The target was the metalloprotease TldD/E N-terminal domain-containing protein.

Target sequence: MRESPVSAARTAIGDHLRSLVYFTANGHDQIYLRSDLERGADVDRSAENERLGFPSMAAYGDSELGDYRFTVRAFSRGYVVRVIAGDRGAFATTDEMPISEFEEVATAIEKVLEEAR

Starting antibody Fv, with heavy (HC) and light (LC) chains each numbered sequentially: VH: QVQLQQSGPRLVRPSQTLSLTCAISGDSDDDEIEYWSWIRQSPSRGLEWLGRTYYDDEWKNDYAVSVKSRITVNPDTSRNQFTLQLNSVTPEDTALYYCARQRPFGEFGFVRIFAYWGQGTLVTVSS VL: QSALTQPASVSGSPGQSITISCTGTSSDGRPLNFINWYQQHPDKAPKVLLYETNKRLSGVSSRFSGSKSGNTASLTISGLQAEDQADYHCSSKANLHTWVFGGGTKLTVL

Computed backbone of the complex, before any changes:
Amino acid sequence: MRESPVSAARTAIGDHLRSLVYFTANGHDQIYLRSDLERGADVDRSAENERLGFPSMAAYGDSELGDYRFTVRAFSRGYVVRVIAGDRGAFATTDEMPISEFEEVATAIEKVLEEAR
Amino acid sequence: QVQLQQSGPRLVRPSQTLSLTCAISGDSDDDEIEYWSWIRQSPSRGLEWLGRTYYDDEWKNDYAVSVKSRITVNPDTSRNQFTLQLNSVTPEDTALYYCARQRPFGEFGFVRIFAYWGQGTLVTVSS
Amino acid sequence: QSALTQPASVSGSPGQSITISCTGTSSDGRPLNFINWYQQHPDKAPKVLLYETNKRLSGVSSRFSGSKSGNTASLTISGLQAEDQADYHCSSKANLHTWVFGGGTKLTVL
Repeated sequence: MRESPVSAARTAIGDHLRSLVYFTANGHDQIYLRSDLERGADVDRSAENERLGFPSMAAYGDSELGDYRFTVRAFSRGYVVRVIAGDRGAFATTDEMPISEFEEVATAIEKVLEEAR
Repeated sequence: QVQLQQSGPRLVRPSQTLSLTCAISGDSDDDEIEYWSWIRQSPSRGLEWLGRTYYDDEWKNDYAVSVKSRITVNPDTSRNQFTLQLNSVTPEDTALYYCARQRPFGEFGFVRIFAYWGQGTLVTVSS
Repeated sequence: QSALTQPASVSGSPGQSITISCTGTSSDGRPLNFINWYQQHPDKAPKVLLYETNKRLSGVSSRFSGSKSGNTASLTISGLQAEDQADYHCSSKANLHTWVFGGGTKLTVL
């Protein structure tokens, strides 16, 4: 039995993972919410804001910095880590965690996007 | 290709338990987690998702609020089947009942479509 | 989304385009989320046409298209054919673990 992409992401990110949201220009799907949290987290507003990344990511094509990898937004109690690939995106929200781990978080999110394709 | 075949009585008296079985056959990808759902259809309510069962380290269930106090969906892995039990039925439970398969991931993304359906069983609840 | 509203019936003539709407009941005005569309011929189980609002399942004719604006999603059928006469249902995830369907729309091809 193949492990689901959500289960794989939970394993890779660990207890810091709060929520995971898949999105496109046309909608979003909260695919994980940690059991101690309420649905009342403003997932609609967060997804609406993060899909603004689709037009902005087109601007970084052929950048001297190379290909786009991921976006991090830092807040006083946690982080948003977002990946956009083509017409699909996903973001994780996390508790406070070491900045050195963000590449691992982004890699887990990339795997979720690969599985959704 | 997966096929779903339903069975069960078509007439049930009020206050009794409605019981239906869905048998799974044909080619399947045994490597994937699958959600086994029951959906019913009536002229007054249209399609109505009732609940599901699935295996994720253990068997788990999700039920619609409208029926949560009366519904049980059980797997029977020895017979490659799953069942619906709906207790304390009333005439409002008269409907065409479907079993259906849903996947959490795969070629259809995260939206989790109901890709395979049983043939449907019309259940009448009356005296 | 707690409920999805569809018109009870729609009709059109062969060759025409028709649109079937699916409206969410969210009172806060937020955009409708992902919608799936199912086609159901008489005495048959539903089958999926569109997922993620506008994506066609493999093998579905390009005559079927989906869109949304605000809290309303639309299924458009162009070049209407007699075989398109069926019931059409929209569906959405109600929350993390539960699902909702619209009331269904009967399409009559005149």

Every structure and outcome described here came from a model's prediction, not from an experiment.

## Candidate 1: LC Phe34

In the LC Phe34 to Tyr variant, predicted recognition of the target was far poorer. In the starting design, which served as the first template, this CDR-L1 ring lay against target Tyr22, Thr24 and the stretch from Asn26 to Asp29. With tyrosine, the complex could not be placed reliably, perhaps because the site had no room for a hydroxyl.

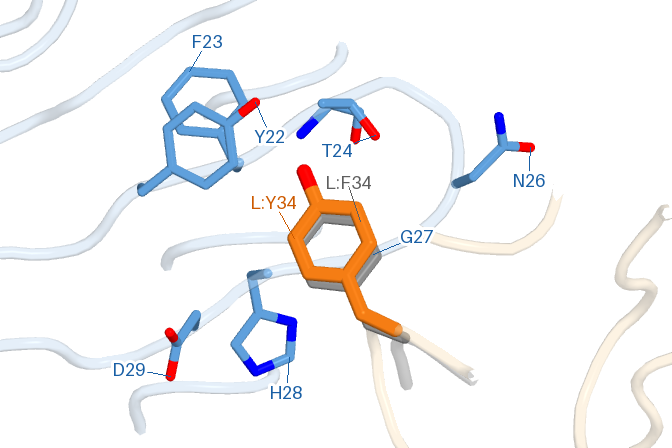
LC Phe34 to Tyr overlaid on the earlier pose near target Tyr22, Thr24 and His28, with the old side chain gray, the new one orange and target residues blue. Throughout, dashed lines are the polar contacts of just the one model drawn; the text follows the consensus of the predictions, so the two can differ.

## Candidate 2: LC Leu32

Changing LC Leu32 to Ser, within CDR-L1, favored predicted binding. Leucine had only grazed target Asn26, whereas serine hydrogen-bonded to the backbone of target His28 and rested against Asp29. New backbone-to-backbone bonds also joined LC Pro31 to target Gln30 and LC Asn33 to target His28. The small polar residue probably let the loop settle along this strand. This design became the template.

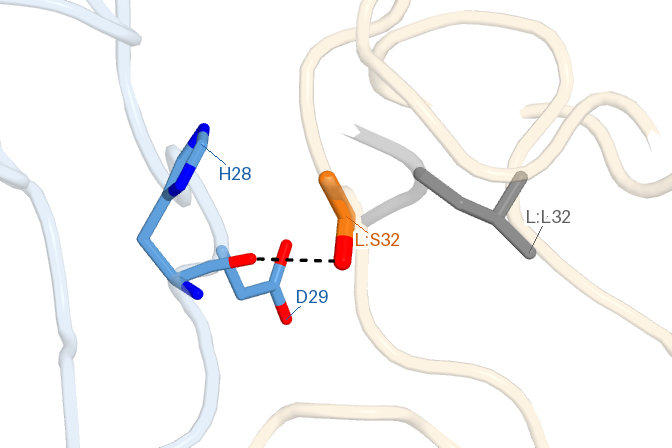
LC Leu32 to Ser beside target His28 and Asp29, overlaid on the new pose.

## Candidate 3: HC Phe105

The HC Phe105 to Ile variant showed reduced binding in the model. The CDR-H3 phenylalanine had leaned on target Pro5 and Glu115, while isoleucine found no lasting contact, possibly for lack of reach. The salt bridge from LC Glu52 to target Arg88 also disappeared.

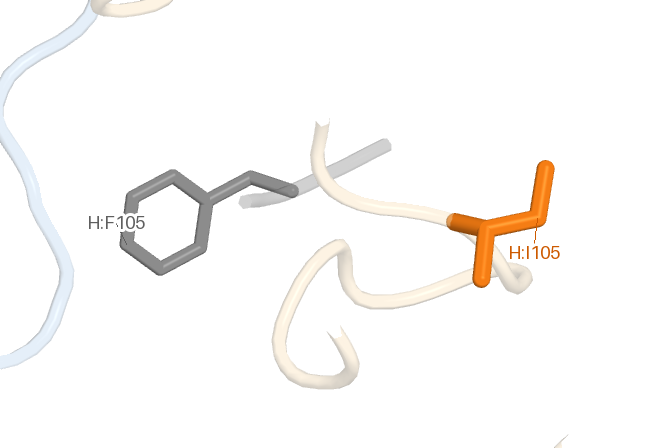
HC Phe105 to Ile, with no target residue near enough to draw.

## Candidate 4: LC Asn33

LC Asn33 to Tyr produced looser predicted binding than the template. Asparagine had hydrogen-bonded to both the backbone and side chain of target His28; tyrosine merely lay against that residue. The pose moved and LC Pro31 lost its bond to target Gln30, suggesting that the bulky ring disturbed the loop's fit.

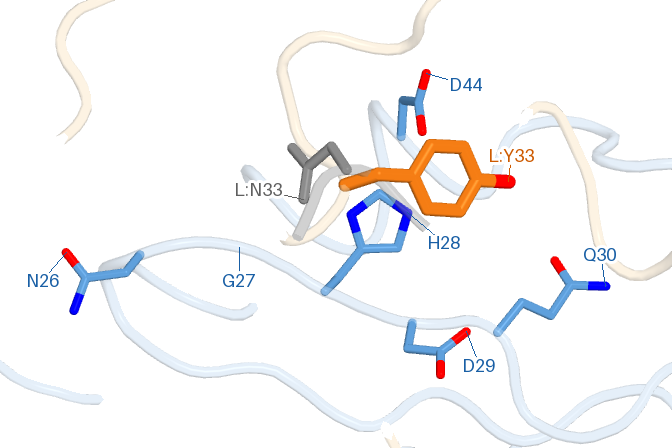
LC Asn33 to Tyr near target His28, Gln30 and Asp44.

## Candidate 5: LC Leu96

LC Leu96 to Ile left the antibody about as good a predicted binder as before. In CDR-L3, leucine had touched target Gln30, and isoleucine extended that contact to Ile31, Tyr32 and Leu33. The broader hydrophobic contact brought no clear benefit, so the template kept leucine.

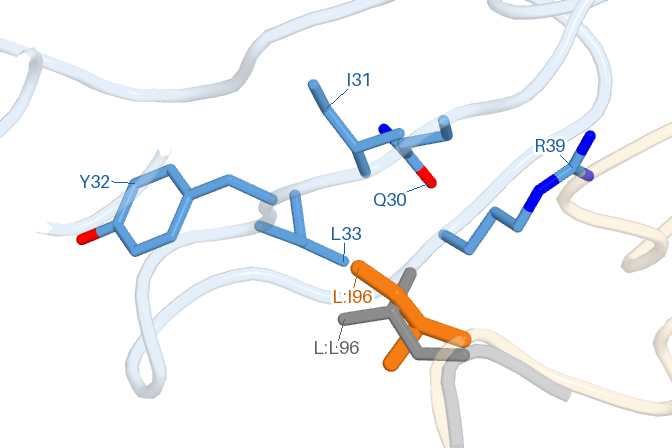
LC Leu96 to Ile beside target Gln30, Ile31, Tyr32 and Leu33.

## Candidate 6: LC Ser32

According to the model, LC Ser32 to Lys likely diminished binding by a wide margin. Lysine abandoned serine's contacts with target His28 and Asp29 and lay against Asp44 instead. LC Pro31 and Asn33 lost their bonds to the target backbone too. Like the original leucine, lysine seemed too large for a close approach to the strand.

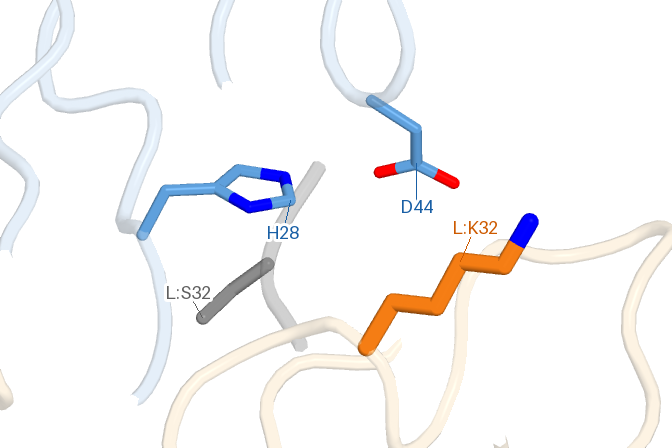
LC Ser32 to Lys with target His28 and Asp44.

## Candidate 7: LC Asn33 and Lys93

With LC Asn33 to Tyr and LC Lys93 to Tyr together, predicted recognition was poorer. Position 33 again lost its hydrogen bonds to target His28. In CDR-L3, lysine had formed a salt bridge with target Asp29 and bonded to the Gln30 backbone, but tyrosine only brushed those residues. Since LC Tyr33 was unfavorable alone, the cost of replacing lysine remained uncertain.

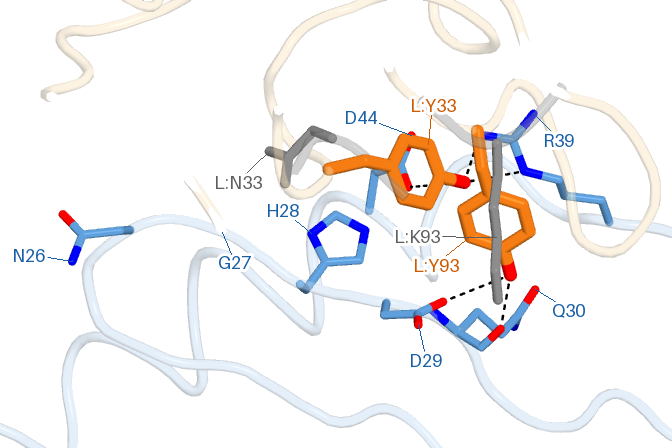
LC Asn33 to Tyr and Lys93 to Tyr around target His28, Asp29 and Gln30.

## Candidate 8: LC Ser32 and Asn33

LC Ser32 to Asp combined with LC Asn33 to Asp strongly disfavored modelled binding. LC Asp33 preserved the hydrogen bonds to target His28. LC Asp32, however, lost serine's bond and put a negative charge beside target Asp29. Repulsion was a plausible cause, although neither change was tested alone.

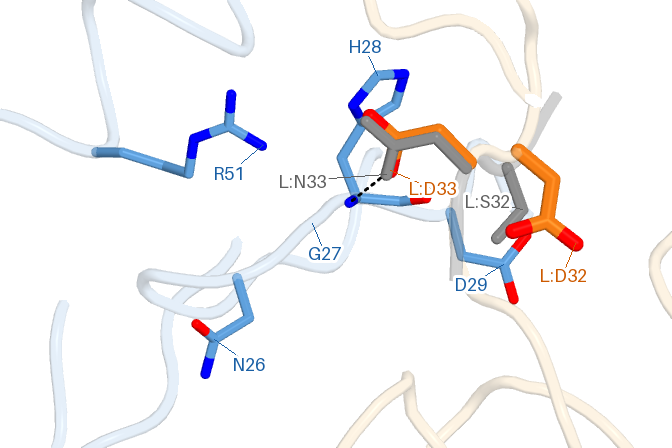
LC Ser32 to Asp and Asn33 to Asp near target His28, Asp29 and Arg51.

## Candidate 9: HC Ile33 and Phe110

The variant carrying HC Ile33 to Tyr and HC Phe110 to Leu showed essentially unchanged predicted binding. In CDR-H1, tyrosine kept the contact with target Ser4 and added Met1. In CDR-H3, leucine let go of the hydrophobic patch that phenylalanine had covered: target Pro5, Tyr22, Ile31, Val112 and Ala116. The contacts did not explain why this cost so little. Neither change was kept.

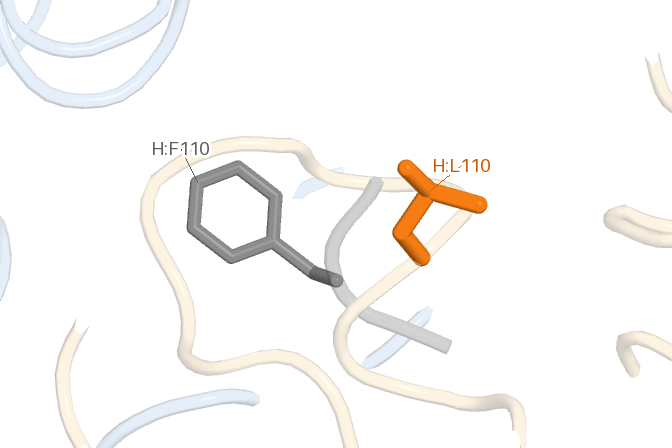
HC Phe110 to Leu, with no target residue close enough to show.

## Candidate 10: HC Ile33 and LC Phe34

Compared with the template, HC Ile33 to Asp plus LC Phe34 to His produced much looser computed binding. The isoleucine had touched target Ser4, and the phenylalanine Tyr22, Thr24 and Gly27 to Asp29. No dependable pose emerged for the variant. That echoed the earlier polar ring at LC position 34, though the aspartate could also have been responsible.

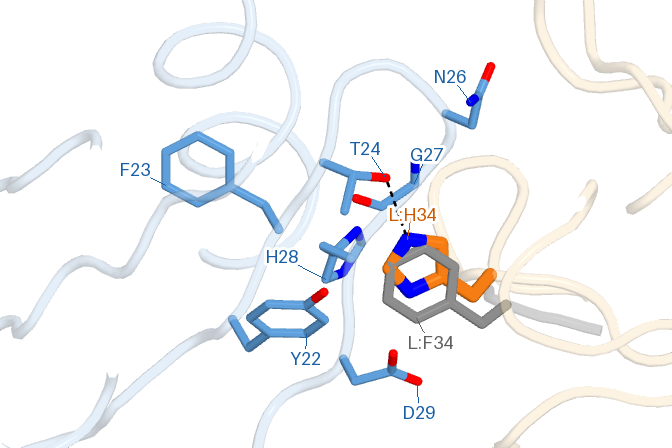
LC Phe34 to His among target Tyr22, Thr24, His28 and Asp29.

## Candidate 11: HC Phe108

HC Phe108 to Tyr left a binder of about equal predicted strength. Neither ring held a steady contact with the target from this CDR-H3 position, which may be why the hydroxyl mattered little. The template stayed as it was.

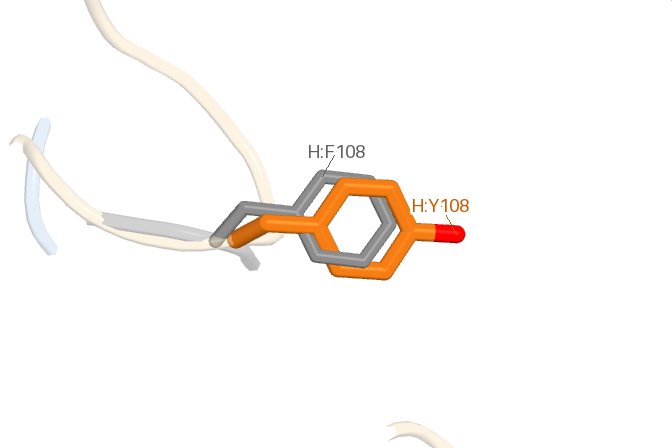
HC Phe108 to Tyr, with no target residue in drawing range.

## Candidate 12: HC Val111

By the model's account, HC Val111 to Asn likely had little effect on binding. This CDR-H3 valine had only skimmed target Asp29, and asparagine found no stable partner there, so there was apparently little to lose. Valine was retained.

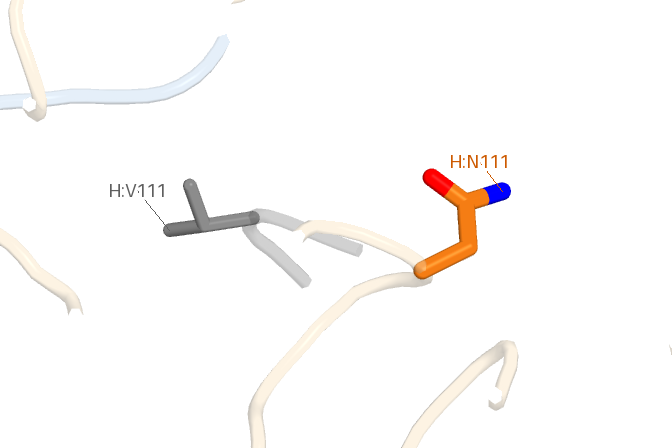
HC Val111 to Asn, without any target residue close enough to appear.

## Candidate 13: LC Pro31 and Asn33

In the variant with LC Pro31 to Ala and LC Asn33 to Arg, predicted recognition was roughly intact. The binder repositioned, and these residues lost their hydrogen bonds to target Gln30 and His28. Arginine instead formed a salt bridge with target Asp44, while the LC Ser32 backbone bonded to target His28 and Arg51. These gains may have offset the losses, but the pair was not carried forward.

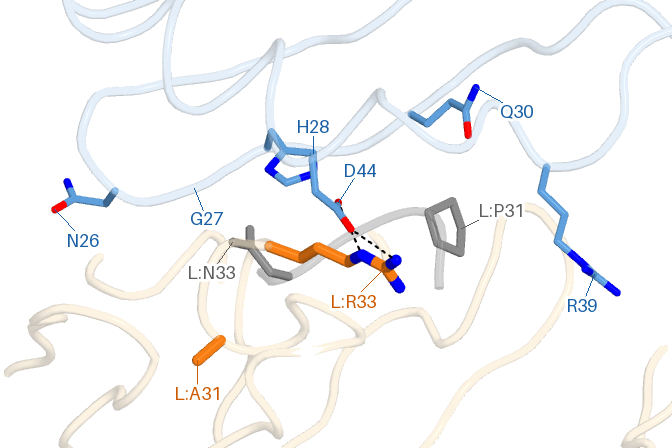
LC Pro31 to Ala and Asn33 to Arg near target His28, Gln30 and Asp44.

## Candidate 14: HC Asp56 and Phe110

HC Asp56 to Tyr together with HC Phe110 to Ala disfavored predicted binding. In CDR-H2, tyrosine turned a faint contact with target Ser7 into a hydrogen bond. Alanine, though, hardly reached target Tyr22 and vacated the rest of the hydrophobic patch, which HC Phe108 partly took over. The missing ring may have contributed, but the pairing left that unresolved.

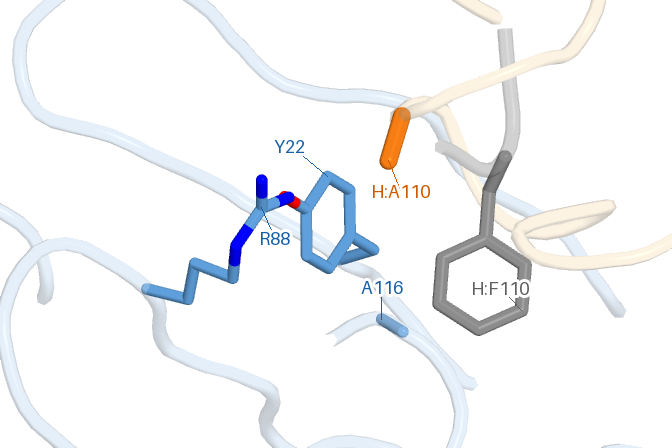
HC Phe110 to Ala with target Tyr22, Arg88 and Ala116.

## Candidate 15: HC Gly106

The HC Gly106 to Phe variant showed about the same computed binding. Glycine had sat at the fringe of target Glu115 to Arg117, and the new CDR-H3 ring lay against Arg2, Pro5 and Glu115. The extra bulk was accommodated without evident gain and was not adopted.

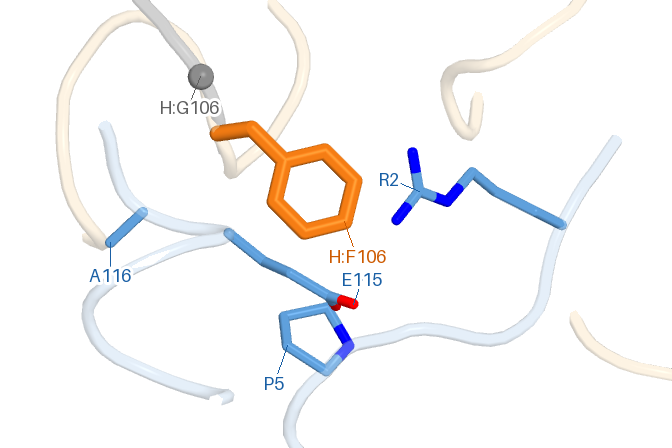
HC Gly106 to Phe beside target Arg2, Pro5, Glu115 and Ala116.

## Candidate 16: HC Glu32 and LC Asn33

HC Glu32 to Tyr with LC Asn33 to Tyr produced looser predicted binding than the template. The CDR-H1 change traded a salt bridge with target Arg2 for contact with Ser4. LC Tyr33 once more lacked the hydrogen bonds to target His28, and the pose moved. That change alone might have accounted for the decline.

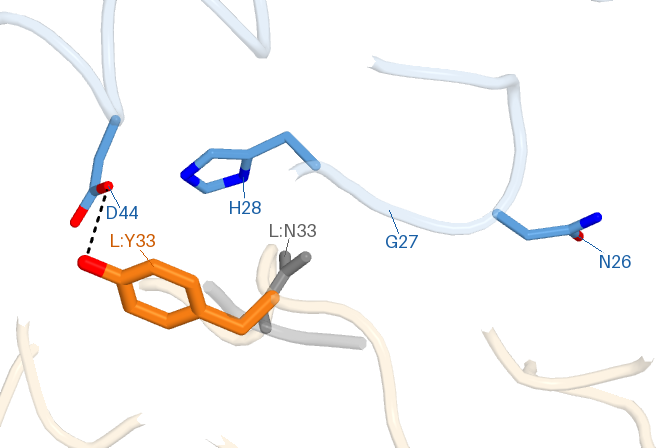
LC Asn33 to Tyr near target Asn26, Gly27, His28 and Asp44.

## Candidate 17: HC Gly109 and LC Asn95

HC Gly109 to Glu and LC Asn95 to Asp together left the antibody a stronger predicted binder. The old residues had scarcely touched target Ala116 and Arg39, respectively. Now the CDR-H3 glutamate formed a salt bridge with target Arg2, and the CDR-L3 aspartate formed one with Arg39. These charge pairs apparently outweighed the glutamate's closeness to target Glu115 and the loss of the bridge from LC Glu52 to target Arg88. Neither change could be credited separately, and both entered the template.

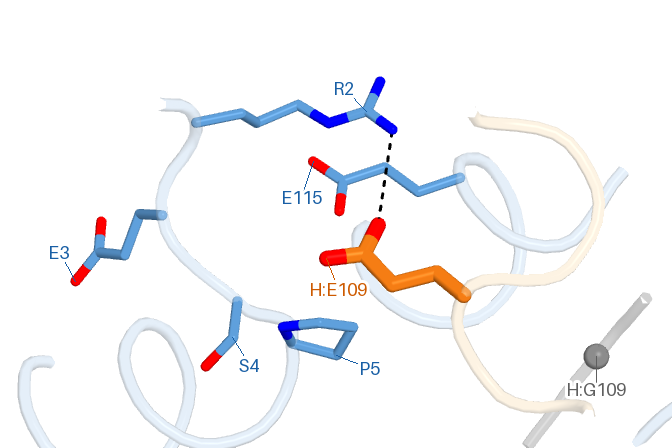
HC Gly109 to Glu near target Arg2, Pro5 and Glu115, overlaid on the new pose.

## What this target wanted

The best design overall combined LC Leu32 to Ser, HC Gly109 to Glu and LC Asn95 to Asp. It was predicted to be far better than the start, with moderate confidence in its modelled interface.

Final sequence: VH: QVQLQQSGPRLVRPSQTLSLTCAISGDSDDDEIEYWSWIRQSPSRGLEWLGRTYYDDEWKNDYAVSVKSRITVNPDTSRNQFTLQLNSVTPEDTALYYCARQRPFGEFEFVRIFAYWGQGTLVTVSS VL: QSALTQPASVSGSPGQSITISCTGTSSDGRPSNFINWYQQHPDKAPKVLLYETNKRLSGVSSRFSGSKSGNTASLTISGLQAEDQADYHCSSKADLHTWVFGGGTKLTVL

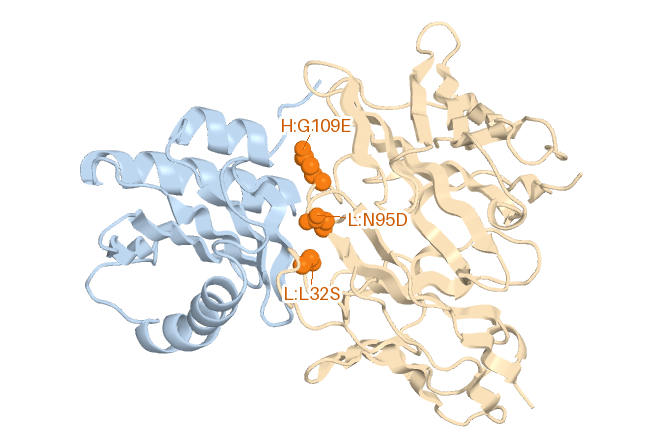
The whole final complex, with the target pale blue, the binder pale orange and side chains that differ from the start as orange spheres.

The predictions favored a CDR-L1 fitted closely against target His28 to Gln30: a small, neutral serine at LC 32, a hydrogen-bonding asparagine at LC 33 and a nonpolar phenylalanine at LC 34. Arginine at LC 33 was tolerated alongside LC Ala31. In CDR-H3, phenylalanine was preferred to isoleucine at HC 105. HC Phe110 covered the hydrophobic patch around target Tyr22, Ile31 and Val112, although a pair of changes that included leucine there was tolerated.

Around this core, the favored design matched charges, with HC Glu32 and Glu109 facing target Arg2, LC Asp95 facing Arg39, and LC Lys93 facing Asp29. Simply adding contact at LC 96 or HC 106 gained little. The predictions argued against large or charged residues at LC 32, tyrosine at LC 33 and more polar rings at LC 34.